The target is a plasmid stabilization protein from Acetobacteraceae.

Target sequence: MKLQWSAKALSDLHDLTREFESPRTAARIIQRLVAVPDVLAEFPRMGVALADFAPREVRRFIVDDYEIRYELTDAVLIVTDIFHTRQDRETFH

Starting minibinder: MSEEERRIAKAIDVFLRYFRGVSEEDLLELIEDLREKAGNPKALVRLFKLVLSAAARSKEELREALEVIEMVKKRGAFKELVDLIEAKVRQ

Co-folded model of the target and the binder:
């Protein structure tokens, strides 16, 4: 599946780099987050479907306390958002 | 249960830990994607490394799970691994 990044997702990555005190820490986390969509393009249904966006097929994948949100079309996976999920993790049950 | 079977079961438990709270229907859809890719070991290794790295609670747990993935890769046994994962999900 072809991978694309929305303007919003690129802005999210940029904003994340400003949240870290250390450029080295920011680079490590960003490198990891950028690598995830390459795997998602090969396994598009690995992320959990977000039913509230129906009929749009929007899914999420969580890694290292970050949510990567993406939308699937016939041939394209579009990364739409990246954000931190820390405050909601304890109520996941 | 053999030591090998125990190691494989532990790796599957770590893998499925990542998907806690995901419906059985969604997990079975993922499993069909895994099965479709079972003849492409590079893609499956990348997926398992990503998920196991995100799900493992210690360096030792991650190392042990990755050793299982390497063993499965060398044996060309990803179809069998996917079958075991599906069986666990359907329990």
């Amino acid at each position: 599946m072809k991978l694309q990044w929305s303007a919003k997702a690129l802005s999210d990555l940029h904003d994340l780099t400003r949240e870290f005190e250390s450029p080295r820490t920011a680079a490590r986390i960003i490198q990891r987050l950028v690598a995830v969509p390459d795997v998602l393009a090969e396994f598009p249904r690995m992320g959990v479907a977000l039913a509230d966006f129906a009929p749009r097929e929007v899914r999420r994948f969580i890694v290292d306390d970050y949510e990567i949100r993406y939308e699937l079309t016939d041939a394209v996976l579009i990364v739409t958002d990246i954000f931190h999920t820390r405050q909601d993790r304890e109520t996941f049950h | 249960m053999s030591e090998e079977e125990r190691r494989i079961a532990k790796a599957i438990d770590v893998f499925l830990r990542y998907f806690r709270g995901v419906s059985e229907e969604d997990l079975l859809e993922l499993i069909e994607d895994l099965r479709e890719k079972a003849g492409n070991p590079k893609a499956l290794v990348r997926l398992f490394k990503l998920v196991l790295s995100a799900a493992a609670r210690s360096k030792e747990e991650l190392r042990e799970a990755l050793e299982v993935i390497e063993m499965v890769k060398k044996r060309g046994a990803f179809k069998e691994l996917v079958d075991l994962i599906e069986a666990k999900v359907r329990q």

None of these binders has been made or tested, so all structures and binding effects are predictions.

## Mutant 1: Leu47Ile

Binder Leu47, in helix 3, rests against target Val39, Phe43 and Met46. With isoleucine there, the modelled interface deteriorates, and the starting sequence remains the working design. No reliable binding pose emerges, so it is only a guess that branching close to the backbone fits this hydrophobic patch poorly.

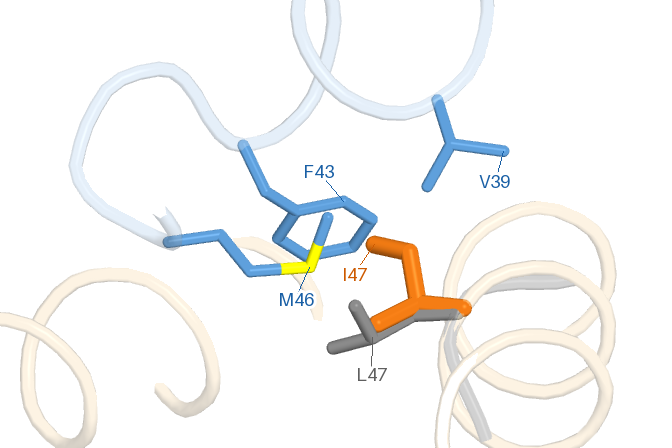
Leu47Ile overlaid on the earlier pose, with the old side chain gray, the new one orange, and target Val39, Phe43 and Met46 blue. Dashes in these pictures mark polar contacts in a single prediction; the description keeps to bonds found in a majority of the models.

## Mutant 2: Ala54Gln

Further along helix 3, Ala54 only grazes target Arg32 and Val63. The calculation favors glutamine, which joins the working design. Gln54 lies against target Val63 and hydrogen-bonds to both the backbone and side chain of Asp64, so the gain probably comes from reaching polar partners unavailable to alanine. Salt bridges also shift elsewhere, including a new one from binder Asp33 to target Arg45.

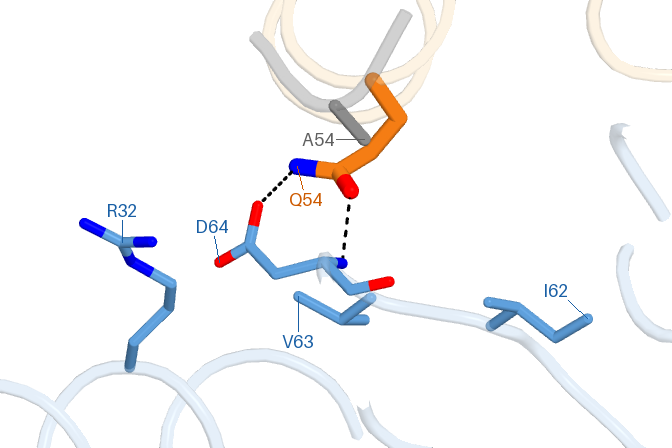
Ala54Gln beside target Arg32, Ile62, Val63 and Asp64.

## Mutant 3: Asp33Gln + Gln54His

Asp33, in binder helix 2, holds target Arg45 through a salt bridge and a backbone hydrogen bond, while binder Gln54 engages target Val63 and Asp64. This pair of swaps is strongly disfavored. Gln33 leaves Arg45 for target Phe43, and His54 keeps its predecessor's contacts except the bond to the Asp64 side chain. Losing the charge pair is a plausible cause, though this mutant cannot separate the two swaps.

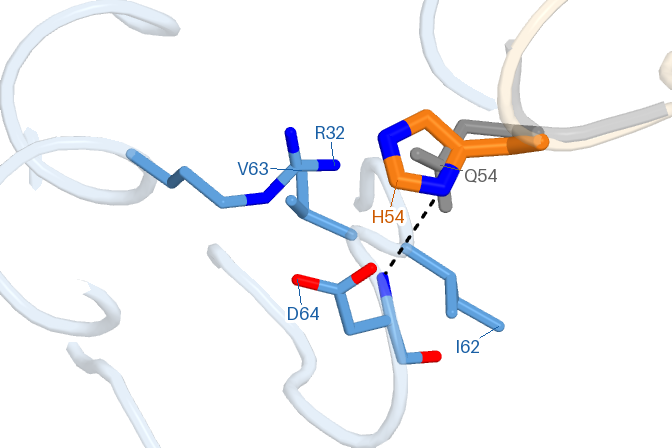
Gln54His with target Arg32, Ile62, Val63 and Asp64.

## Mutant 4: Leu50Trp

Leu50 on binder helix 3 sits among target Val36, Val39 and Phe61. Tryptophan makes the modelled interface deteriorate sharply. The binder can no longer be placed with confidence, perhaps because the indole is too bulky for a space that suits leucine.

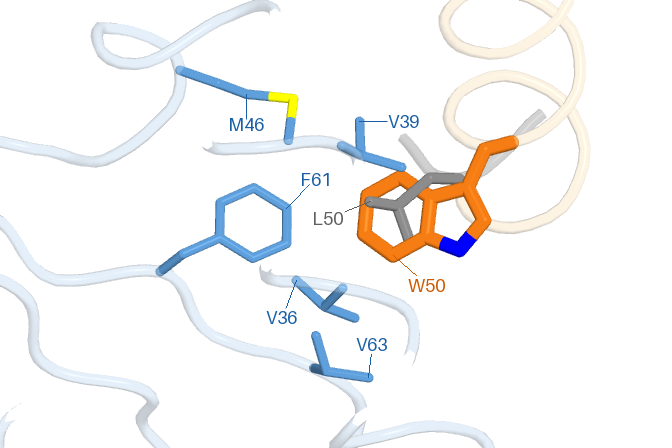
Leu50Trp among target Val36, Val39, Met46, Phe61 and Val63.

## Mutant 5: Gln54Arg

Arginine replaces the binder glutamine that touches target Val63 and hydrogen-bonds to Asp64. The calculation disfavors it heavily. Arg54 makes only glancing contact with either residue. A nearby acid does not guarantee a salt bridge, and the longer side chain probably cannot reproduce the amide's geometry.

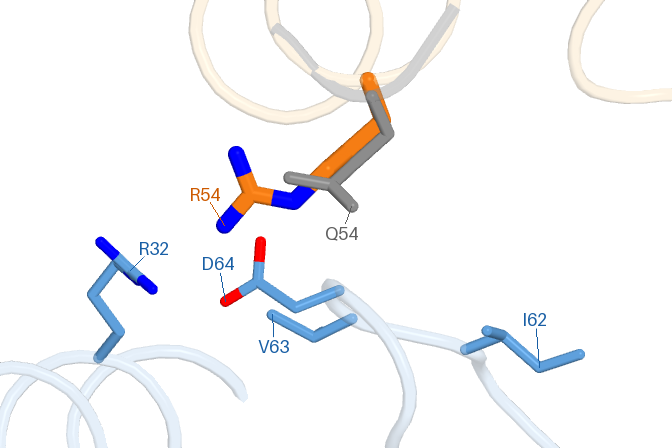
Gln54Arg near target Arg32, Val63 and Asp64.

## Mutant 6: Leu44Met

Binder Leu44, in helix 3, leans on target Phe43. Methionine improves the modelled interface greatly and is carried forward. Met44 touches the same ring, and binder Asp33 picks up a contact with target Pro44. A flexible, unbranched chain may settle around Phe43 more comfortably, but the contacts alone do not explain so large a gain.

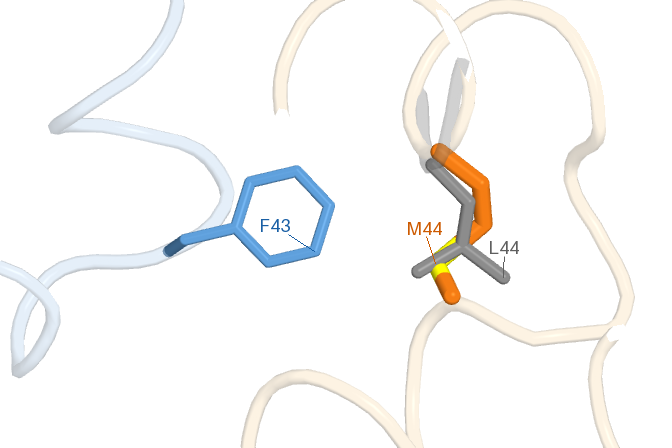
Leu44Met against target Phe43.

## Mutant 7: Leu34Val

Leu34 meets target Phe43 from binder helix 2. Shortening it to valine is disfavored. Val34 still reaches the ring, but binder Glu29 loses its contacts with target Arg45 and Arg59, and binder Glu32 its salt bridge to Arg45. The smaller residue may change how helix 2 sits.

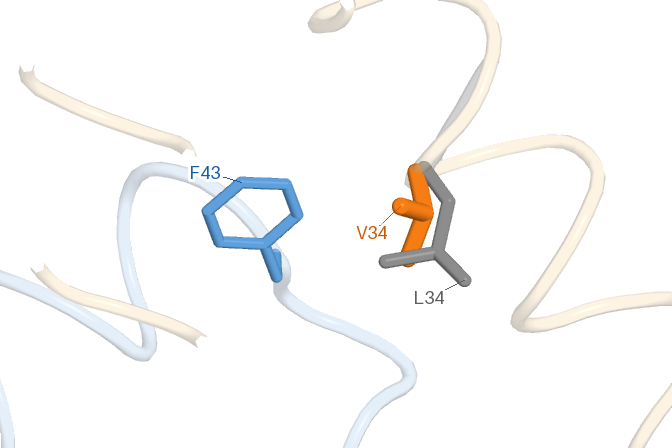
Leu34Val next to target Phe43.

## Mutant 8: Arg20Val

Arg20 lies in a binder loop and has no lasting contact with the target. The calculation is essentially indifferent to valine, and the working design keeps arginine. Val20 finds no steady partner either, which likely explains the result.

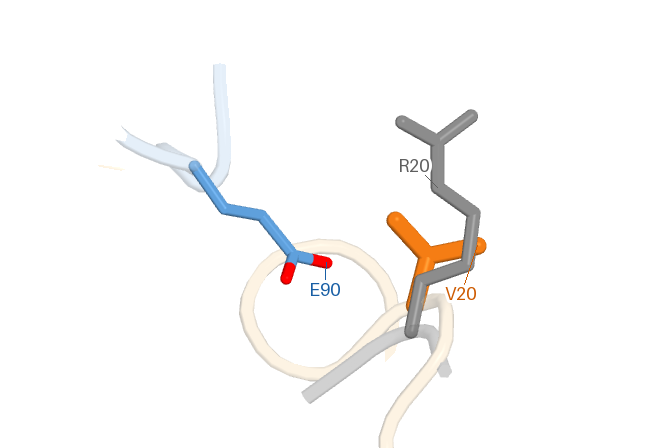
Arg20Val shown with target Glu90.

## Mutant 9: Gln54Ser

This swap puts a short polar residue where binder Gln54 contacts target Val63 and Asp64. The modelled interface deteriorates. Ser54 just brushes Val63 and makes neither hydrogen bond to Asp64, suggesting that polarity helps here only with a suitable reach.

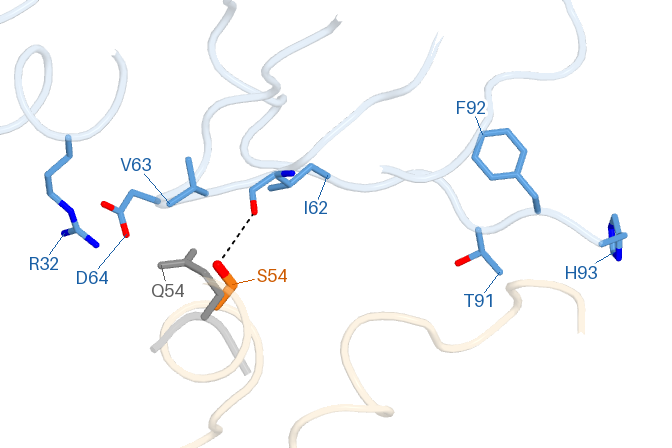
Gln54Ser with target Arg32, Ile62 to Asp64, and Thr91 to His93.

## Mutant 10: Asp33Asn

Binder Asp33 now lies along target Phe43, Pro44 and Arg45, engaging both the charge and the backbone of the arginine. Asparagine is strongly disfavored by the calculation. Although nearly the same size, Asn33 retains only the Phe43 contact, and binder Glu32 also loses its bridge to Arg45. Binder Glu29 pairs with that arginine instead, apparently without compensating. Together with mutant 3, this points to a need for the carboxylate at position 33.

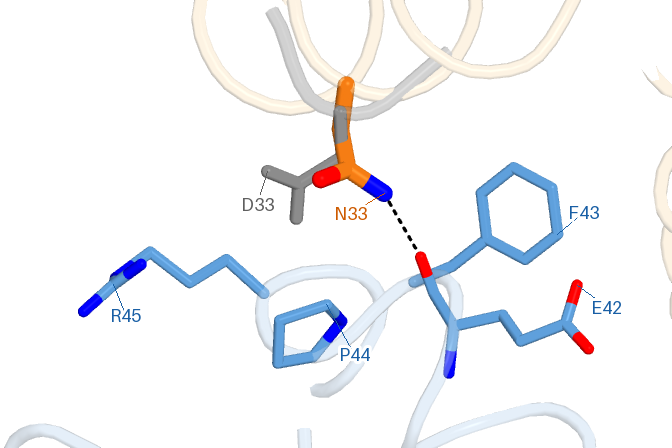
Asp33Asn beside target Glu42, Phe43, Pro44 and Arg45.

## Mutant 11: Leu30Asp + Val51Gln

Leu30 in binder helix 2 presses on target Met46, which Val51 in helix 3 scarcely reaches. With both swapped, the modelled interface deteriorates badly. Asp30 touches target Arg45 and forms a salt bridge with Arg59, while Gln51 hydrogen-bonds to the target's Met46 backbone and contacts Phe61. However, binder Glu29 and Glu32 lose their arginine partners. Placing polar groups around Met46 may cost more than the new bonds return, though neither swap can be blamed alone.

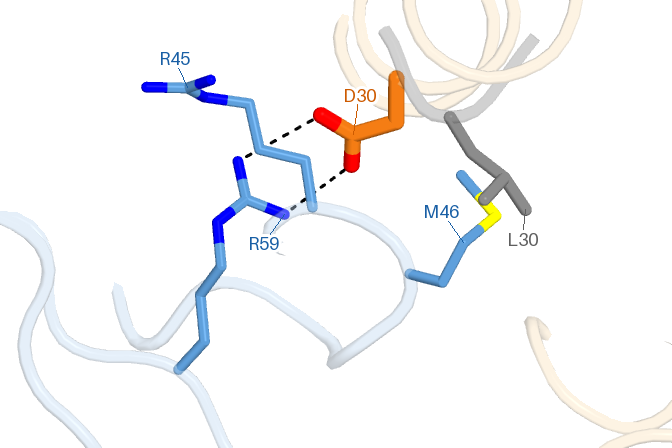
Leu30Asp with target Arg45, Met46 and Arg59.

## Mutant 12: Phe19Ile

Phe19 reaches from binder helix 1 to target Met46. The calculation disfavors isoleucine. Ile19 has no stable target contact, and several helix 2 contacts are lost as well. The shorter, beta-branched side chain probably leaves Met46 less well covered.

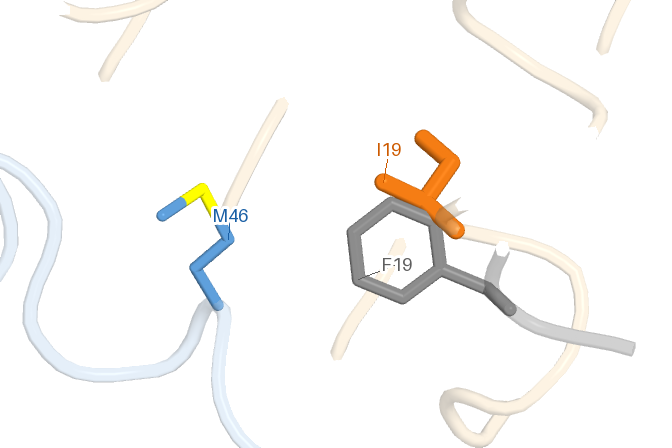
Phe19Ile near target Met46.

## Mutant 13: Arg46Lys

In the working design, helix 3 residue Arg46 touches target Val39 and forms a salt bridge with Glu42. Lysine leaves the modelled interface about level and is not adopted. Lys46 loses the bridge and only skims Val39, so those contacts seem to contribute little.

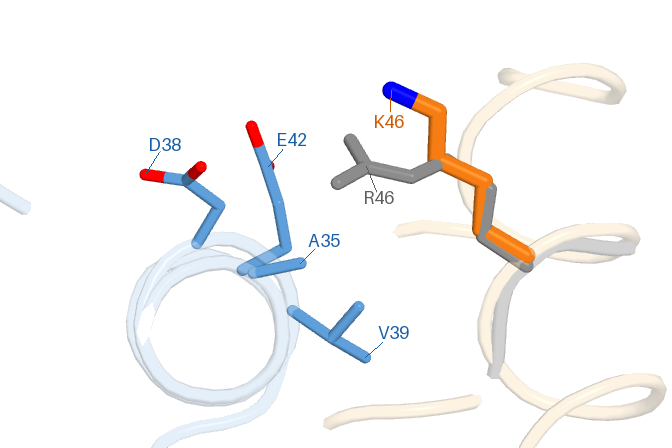
Arg46Lys alongside target Ala35, Asp38, Val39 and Glu42.

## Mutant 14: Ala43Val

Binder Ala43, in helix 3, sets its methyl group against target Phe43. Enlarging it to valine is disfavored. Val43 keeps that contact and adds target Glu42, but the bridge from binder Glu32 to target Arg45 disappears. Extra bulk may nudge closely fitted surfaces out of alignment.

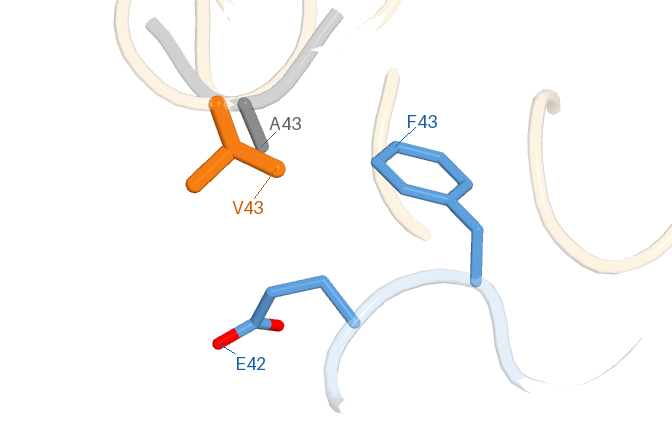
Ala43Val facing target Glu42 and Phe43.

## Mutant 15: Tyr18His

Tyr18 on binder helix 1 contacts target Phe61 and His93 and hydrogen-bonds to the backbone of target Ile62. Histidine makes little difference to the calculation, so tyrosine stays. His18 keeps only the Phe61 contact, which suggests that the hydrogen bond is dispensable.

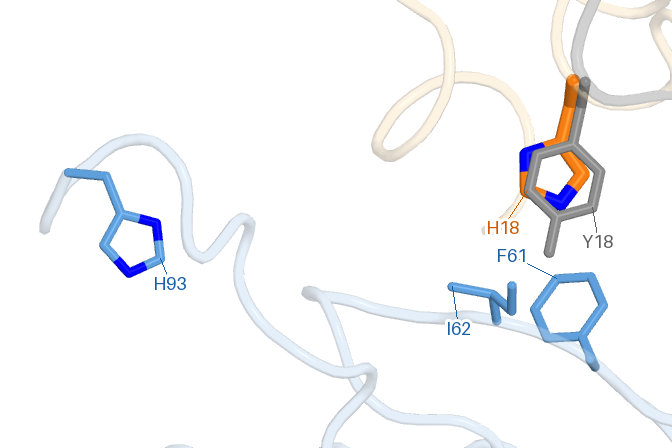
Tyr18His with target Phe61, Ile62 and His93.

## Mutant 16: Phe19Leu + Arg20Glu

Binder Phe19 covers target Met46, while its loop neighbor Arg20 has no regular partner. The modelled interface holds roughly steady, and neither swap is kept. Leu19 still contacts Met46, now joined by binder Tyr18 and Val51, and Glu20 stays unengaged. Leucine seems to preserve the packing that isoleucine loses.

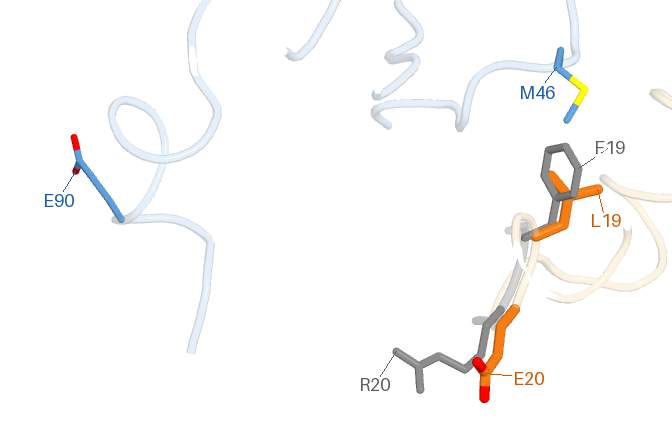
Phe19Leu + Arg20Glu with target Met46 and Glu90.

## Mutant 17: Lys37Ile

Lys37 of binder helix 2 lies across target Glu42 and Phe43. Isoleucine is disfavored by a wide margin. Ile37 loses Phe43 and hardly reaches Glu42, while binder Phe19 loses target Met46 and binder Tyr18 its hydrogen bond. Lysine's long chain and positive tip probably suit this neighboring ring and acid in a way that a short, branched residue cannot.

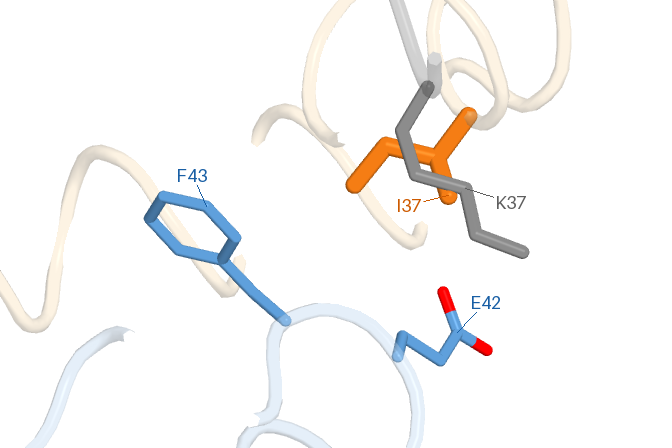
Lys37Ile beside target Glu42 and Phe43.

## Mutant 18: Tyr18Ser + Leu30Phe

Binder Tyr18 engages target Phe61, Ile62 and His93, and binder Leu30 touches target Met46. The modelled interface improves, and both swaps enter the working design. Ser18 makes no persistent contact, whereas Phe30 spans target Arg45 and Met46. Binder Gln54 trades its bond to the target's Asp64 side chain for one to the Ile62 backbone. The broad ring of Phe30 may supply the gain, but this pair alone cannot establish that.

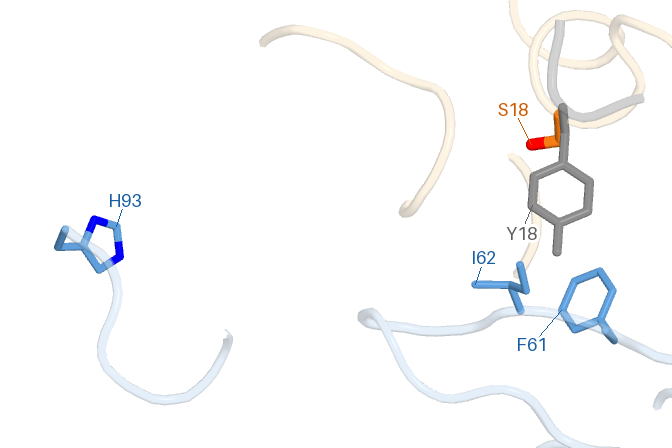
Tyr18Ser near target Phe61, Ile62 and His93.

## Mutant 19: Ser18Tyr

Tyrosine returns in place of the unengaged binder Ser18, with Phe30 retained. The calculation has no real preference, so serine stays. Tyr18 regains target Phe61 and the Ile62 backbone bond, and binder Gln54 switches back to the target's Asp64 side chain. Since the two residues perform alike at position 18, the previous gain can be credited to Leu30Phe.

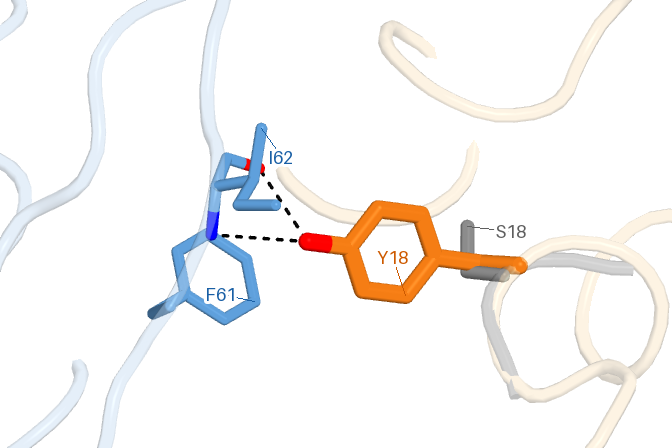
Ser18Tyr beside target Phe61 and Ile62.

## What the predictions favor

The best design of the series is mutant 18, which carries Tyr18Ser + Leu30Phe + Leu44Met + Ala54Gln. Its interface is modelled with confidence and is strongly favored over that of the start.

Final sequence: MSEEERRIAKAIDVFLRSFRGVSEEDLLEFIEDLREKAGNPKAMVRLFKLVLSQAARSKEELREALEVIEMVKKRGAFKELVDLIEAKVRQ

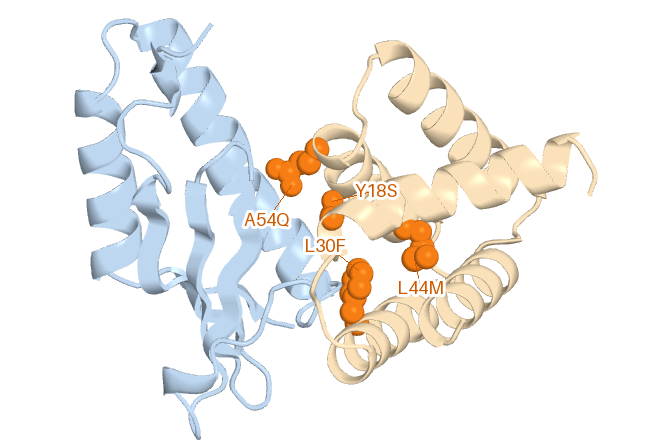
The final complex, with the target pale blue, the binder pale orange, and side chains that differ from the start as orange spheres.

The predictions favor a closely fitted hydrophobic surface around target Phe43 and Met46. On the binder, Leu34, a small Ala43, a flexible Met44 and Leu47 surround the phenylalanine. Binder Phe30 and Phe19 cover the methionine, with leucine apparently tolerated at 19. Binder Leu50 extends the surface to target Val36, Val39 and Phe61.

Around this core, the preferred polar residues are specific: aspartate at binder position 33 for target Arg45, lysine at 37 for target Glu42 and Phe43, and glutamine at 54 for the target backbone at Ile62 and Asp64. Binder positions 18, 20 and 46 tolerate the swaps tried.

The calculations argue against beta-branched replacements at binder positions 19, 34, 37, 43 and 47, tryptophan at 50, a neutral amide at 33, serine or arginine at 54, and the polar pair at 30 and 51. Here, added contacts do not reliably improve predicted binding, and the shape and reach of each side chain appear to matter more.